# Shaping a nanobody against the peroxiredoxin Rv1608c

The surface covered by this nanobody consisted of a short helical stretch and nearby loops on Rv1608c, a putative peroxiredoxin from Mycobacterium tuberculosis. None of the binders was made or assayed; all structures and binding effects were computed.

Target sequence: MKTGDTVADFELPDQTGTPRRLSVLLSDGPVVLFFYPAAMTPGCTKEACHFRDLAKEFAEVRASRVGISTDPVRKQAKFAEVRRFDYPLLSDAQGTVAAQFGVKRGLLGKLMPVKRTTFVIDTDRKVLDVISSEFSMDAHADKALATLRAIRSG

Starting nanobody: DVQLVESGGGLVQPGGSLRLSCAASGRITSSFVMGWFRQAPGKEREFIGAILLSNDFAYYALSEKGRFTISRDNSKNTLYLQMNSLRPEDTAVYYCAAVNLEDYDDDDEFEYWGQGTLVTVSS

Structure prediction before any mutation:
Amino acid sequence: MKTGDTVADFELPDQTGTPRRLSVLLSDGPVVLFFYPAAMTPGCTKEACHFRDLAKEFAEVRASRVGISTDPVRKQAKFAEVRRFDYPLLSDAQGTVAAQFGVKRGLLGKLMPVKRTTFVIDTDRKVLDVISSEFSMDAHADKALATLRAIRSG
Amino acid sequence: DVQLVESGGGLVQPGGSLRLSCAASGRITSSFVMGWFRQAPGKEREFIGAILLSNDFAYYALSEKGRFTISRDNSKNTLYLQMNSLRPEDTAVYYCAAVNLEDYDDDDEFEYWGQGTLVTVSS
């Protein structure tokens, strides 16, 4: 999945068990979908907290923040509760959506089930940006926000 | 640039133990995965296991349950493979490999490879 590609619609439960469909999420504006390897780990916590702390900035560009991992709903719920996340964490327990986006790891999947990757998706399901970094935790939200700001000012 | 040099291979009797070393030089960062592979004559290269340098978490191929241990010495940039209860079928050239996870060229392909060290298990 790369910039300019169109994302097929999908539906996954969030941390409350509520089904979330991409097309419905996009009705409120662009979606920043960030894949993380494992809930409640230090790297994933830093990344997800940075997205949380930028809530006002993403609201200014009318974008939704949506986390996704292969963790079950119960683990996503605990993650969101402990860190007080104000956005959905989707459970892709079967890895089907991760495979659709091309971020499911093969050989190294037992170490890290998915590549740490963020997709900025416009309301027409077109990918506007792809941010890949396993260890620059702040880069995902910062670069996604920069892309959305550039589009609004243009 | 990264260079990998394996050592510690040799002849060992069945049931014995051997510890392989992989000295890494060049720009190795915490974003790397390092791992061990082996290739017996006439067979495909086989993944043994790998370790993520940022947290030292190791993963092993299921077929090697409990006989092989991967570890490293951070101060020396050295990866180890401890092999116990060796069997004749463990005879192979053992390779050290590394990949920077920040590189996105191909999924799970290791970019850097050593020349290998031969392990022979024979009575």

Residues were numbered sequentially along each chain, without an antibody numbering scheme. Each round mutated the parent sequence, the best binder found up to that point.

## CDR2 and the target helix

Round 1 made Phe57→Arg in the starting nanobody, which had no reliable placement on the target from which to read contacts. When binding was modelled, the mutation helped, and the variant became the parent sequence. Arg57 lay against target Leu111. Arginine combines a long aliphatic stem with a hydrogen-bonding tip, which may have suited this part of the helix.

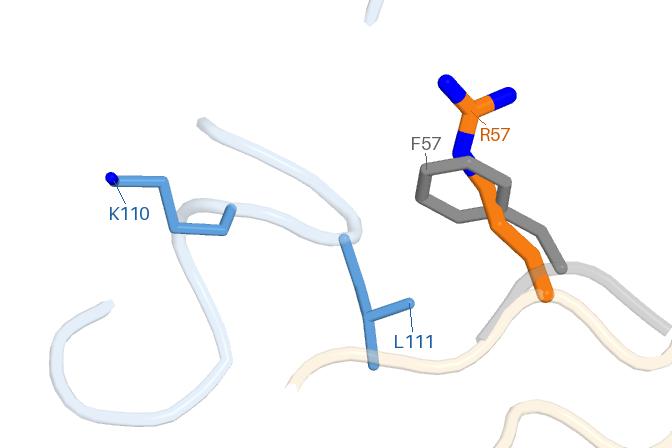
Phe57→Arg beside target Lys110 and Leu111, with the old side chain gray, the new one orange and target residues blue. Here and below, any dashes link polar atoms that lie close in one sampled model; the text counts only contacts that most of the models share.

## CDR3 and the target loops

Round 2 combined Arg57→Ser/Leu101→Ala/Glu102→Asp. Arg57 had touched target Leu111, and Leu101 target Met112 and Glu134. Glu102 had lain along target Ser133, Glu134 and Phe135, hydrogen bonding to the serine and to the backbone of the other two. The combination hurt predicted binding and was dropped. No dependable complex emerged, perhaps because the shorter side chains could not reach their partners, although this round could not apportion the loss.

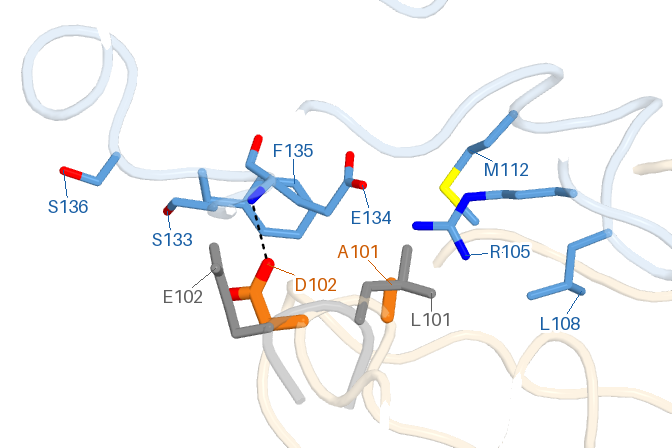
Leu101→Ala/Glu102→Asp near target Met112, Ser133, Glu134 and Phe135.

Round 3 tried Tyr104→Leu, at a position with no persistent target contact. Introducing it decreased the computed affinity, so tyrosine stayed. The binder's placement became uncertain, a result the contacts did not explain.

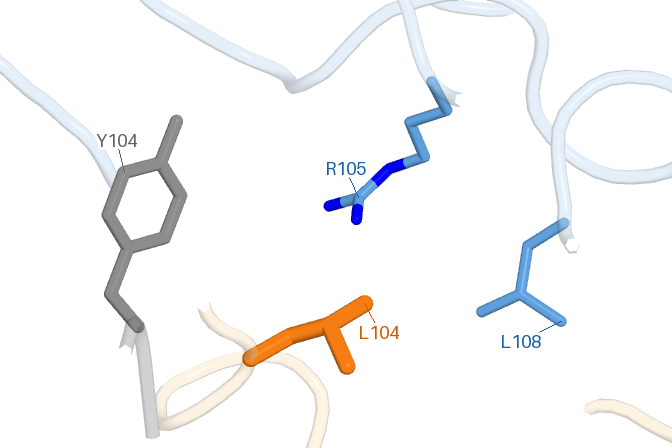
Tyr104→Leu near target Arg105 and Leu108, with the old binder superposed on the new pose.

Round 4 isolated Glu102→Asp, altering the side chain that bonded to the target loop from Ser133 to Phe135. According to the prediction, this variant bound worse than the parent sequence, which was retained. It found no well-defined position on the target. Aspartate keeps the charge but is one methylene shorter, so the hydrogen bonds probably depended on reach.

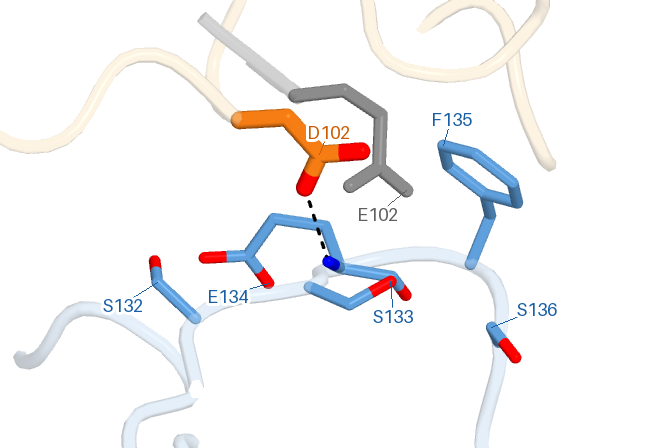
Glu102→Asp beside the target segment from Ser132 to Ser136.

Round 5 made Asp107→Trp, where the aspartate had only grazed target Lys115. The mutation produced a probable loss in predicted binding and was not kept. The model no longer placed the binder reliably. Added bulk or lost charge could have been responsible, but so faint a contact offered little evidence.

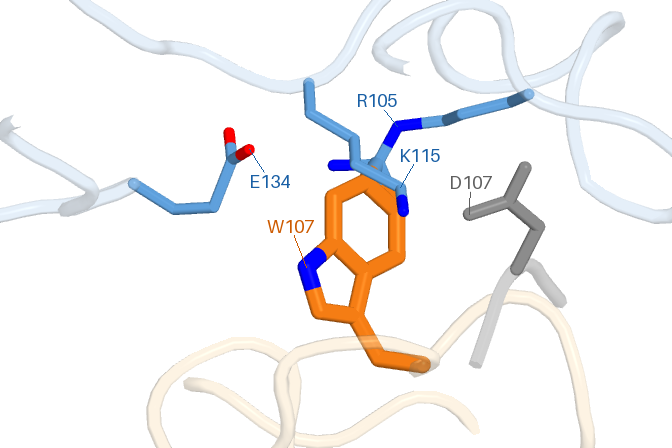
Asp107→Trp near target Arg105, Lys115 and Glu134, with the old binder superposed on the new pose.

Round 6 introduced Leu101→Arg at the binder's contact with target Met112 and Glu134. Predicted binding deteriorated, and leucine was retained. No convincing complex formed, despite the chance of pairing with the target glutamate, which suggested that a long, charged side chain fitted poorly there.

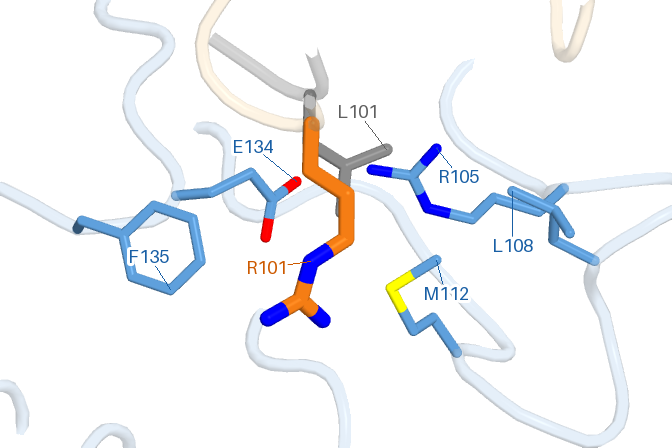
Leu101→Arg among target Arg105, Leu108, Met112, Glu134 and Phe135.

Round 7 evaluated Glu109→Asp, shortening a residue that had no lasting contact with the target. It helped computed binding and entered the parent sequence. Asp109 made no lasting contact either, but its neighbours shifted. Binder Tyr104 now met target Leu108, and binder Asp106 settled against target Arg105 in a salt bridge. Binder Asp108 lost its contact with target Arg105 and its hydrogen bond to the target Gly106 backbone, while binder Phe110 left target Leu108. The benefit was probably indirect, arising from a rearranged CDR3.

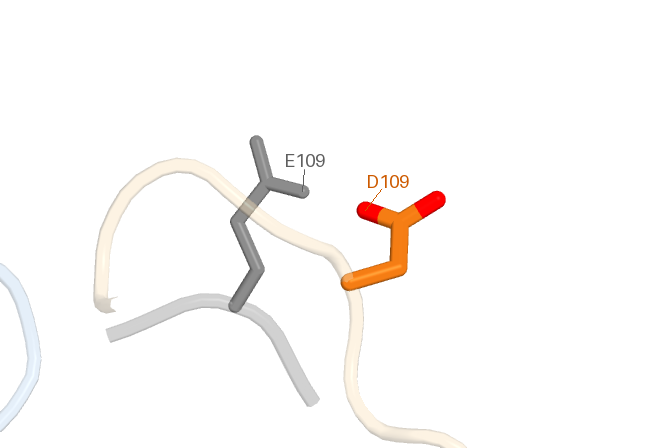
Glu109→Asp, with no target residue near enough to be drawn.

## Around target Phe135 and the neighbouring charges

Round 8 paired Ser31→Arg/Ser54→Phe, in CDR1 and CDR2 respectively. Ser31 had rested on target Phe135, which Ser54 only brushed. The pair helped modelled binding and was carried forward. Both new side chains lay against Phe135, and binder Leu52 gained a contact with target Met112. The larger residues plausibly covered more of the aromatic ring, though this round did not separate their contributions.

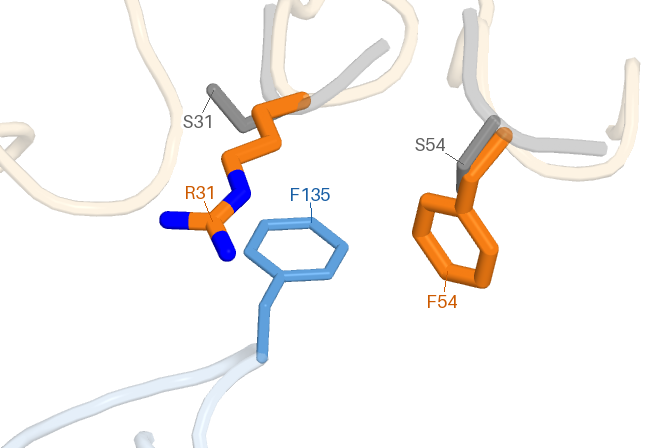
Ser31→Arg/Ser54→Phe beside target Phe135.

Round 9 combined Arg31→Ser/Leu101→Phe/Asp106→Trp. Arg31 had touched target Phe135, and Leu101 target Met112, Glu134 and Phe135. Asp106 had formed the salt bridge with target Arg105 and hydrogen bonds to the target backbone from Gly106 to Leu108. These mutations greatly decreased predicted affinity and were discarded. The binder had no trustworthy placement. Lost polar bonds, crowding by the new rings and reduced cover of Phe135 could each have contributed.

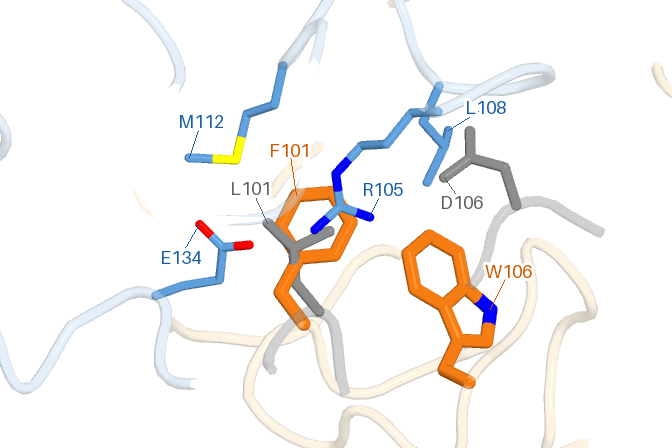
Leu101→Phe/Asp106→Trp near target Arg105, Leu108, Met112 and Glu134, with the old binder superposed on the new pose.

Round 10 made Arg31→Leu/Glu102→Asp/Tyr104→Thr, replacing residues that touched target Phe135, the Ser133 to Phe135 loop and Leu108, respectively. The variant was predicted to bind far worse than the parent sequence and was set aside. Leu31 still met Phe135. Asp102 held only target Glu134, bonding to its backbone, and Thr104 merely skimmed target Lys115 and Ser132.

Elsewhere, binder Phe37 reached target Leu107, and binder Asp107 paired with target Arg105 and touched Lys115. Binder Asp105 lost a salt bridge to that lysine, while binder Leu101 and Asp106 stopped packing against target Glu134 and Arg105, respectively. The reduced reach of Asp102 agreed with round 4, but the other mutations may have added to the loss.

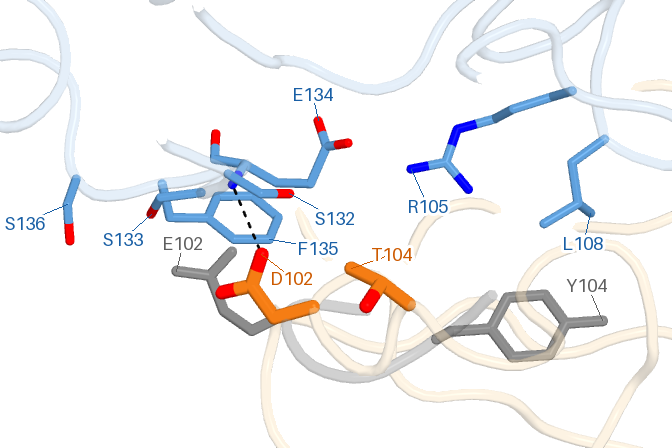
Glu102→Asp/Tyr104→Thr near target Arg105, Leu108 and the segment from Ser132 to Ser136.

Round 11 tried Glu102→His/Asp105→Lys. Glu102 had hydrogen bonded to target Ser133 and the Glu134 backbone, and Asp105 had paired with target Lys115. Together the mutations produced a large loss in computed binding, so the parent sequence stood. No reliable arrangement was found. Histidine probably could not reproduce the carboxylate's bonds, and the new lysine may have repelled Lys115.

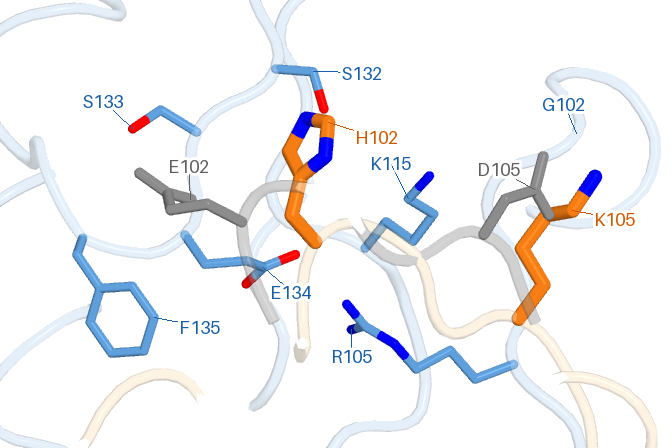
Glu102→His/Asp105→Lys near target Lys115, Ser133, Glu134 and Phe135.

Round 12 made Leu101→Thr, where leucine had nestled against target Met112, Glu134 and Phe135. Predicted binding deteriorated sharply, and the mutation was rejected. The complex became ill-defined. Threonine is shorter, more polar and branched near the backbone; since variants carrying alanine, arginine or phenylalanine had also lost, the site seemed to prefer leucine's particular nonpolar shape.

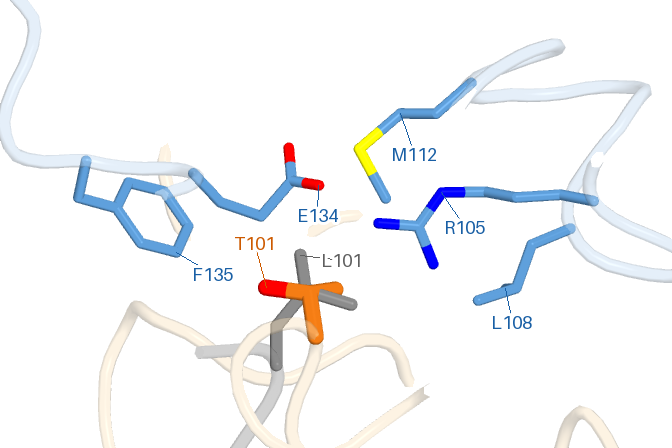
Leu101→Thr among target Arg105, Leu108, Met112, Glu134 and Phe135.

Round 13 evaluated Arg31→Ser alone, at the CDR1 contact with target Phe135. The reversion hurt modelled binding, and arginine stayed. Ser31 still touched Phe135, so the contact partners did not explain the difference. Arginine evidently contributed in its own right, perhaps by presenting more surface to the ring.

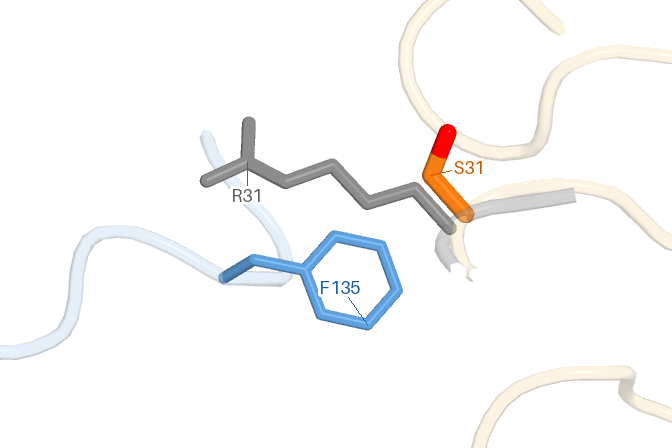
Arg31→Ser beside target Phe135.

## The target's leucines and the Ser133 loop

Round 14 combined Ile28→Thr/Val33→Ala/Tyr104→Glu. In CDR1, Ile28 had made no consistent contact, whereas Val33 had shared target Leu108 with CDR3's Tyr104. The combination helped predicted binding and became the parent sequence. Ala33 still met Leu108, while Thr28 and Glu104 had no regular target partners. Binder Phe37 and Phe110 gained contacts with target Leu107 and Leu108, respectively. In exchange, binder Leu101 left target Met112, Glu102 stopped packing against target Glu134, and Asp105 lost its salt bridge to target Lys115. Less bulk around Leu108 may have admitted the phenylalanines, but no single mutation could be credited.

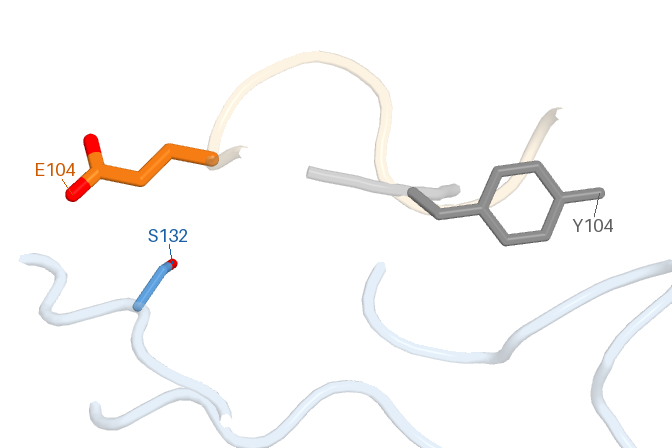
Tyr104→Glu near target Ser132, with the old binder superposed on the new pose.

Round 15 introduced Tyr59→Val/Glu102→Trp. Tyr59, in CDR2, had covered target Lys110 and Leu111, and Glu102 had bonded to target Ser133 and the backbone of Glu134 and Phe135. The pair greatly decreased the expected affinity and was not adopted. Val59 kept both partners, but Trp102 only grazed the loop. Binder Arg57 lost a hydrogen bond to the target Leu111 backbone, and Phe110 left target Leu108. New backbone hydrogen bonding from binder Glu104 to target Ser132, and Leu101's return to target Met112, did not compensate. Removal of the carboxylate was a likely cause, although the valine's effect was not isolated.

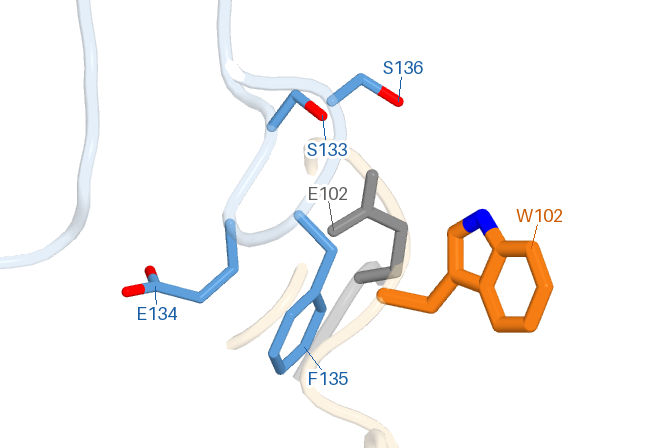
Glu102→Trp beside target Ser133, Glu134, Phe135 and Ser136.

## The interface as a whole

The best design came from round 14 and carried Ile28→Thr/Ser31→Arg/Val33→Ala/Ser54→Phe/Phe57→Arg/Tyr104→Glu/Glu109→Asp. It was predicted to bind far better than the starting nanobody, with a confidently modelled interface.

Final sequence: DVQLVESGGGLVQPGGSLRLSCAASGRTTSRFAMGWFRQAPGKEREFIGAILLFNDRAYYALSEKGRFTISRDNSKNTLYLQMNSLRPEDTAVYYCAAVNLEDEDDDDDFEYWGQGTLVTVSS

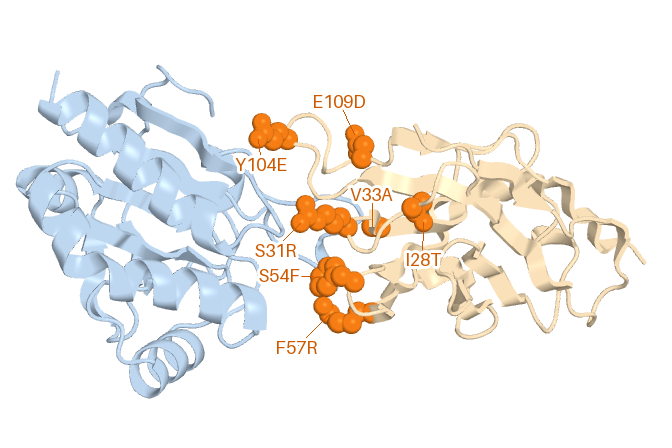
The final complex, with the target pale blue, the binder pale orange and side chains that differ from the start shown as orange spheres.

The predictions favored a binder that covered the target's nonpolar side chains. Binder Arg31, Phe54 and Leu101 gathered around target Phe135. Framework Phe37 and Phe47 joined CDR3's Phe110 on target Leu107, while Phe110 and the small Ala33 met target Leu108. Binder Leu52, Arg57 and Tyr59 covered target Leu111 and its neighbours, with the arginine also bonding to the backbone.

Within CDR3, the predictions favored leucine at 101, a glutamate at 102 long enough to hydrogen bond along the target's Ser133 loop, and aspartate at 109, apparently for loop shape. They disfavored polar or charged replacements at 101, a shortened acid at 102 and serine at 31. With less certainty, they also argued against rings at 101 or 102, lysine at 105 and tryptophan at 106 or 107.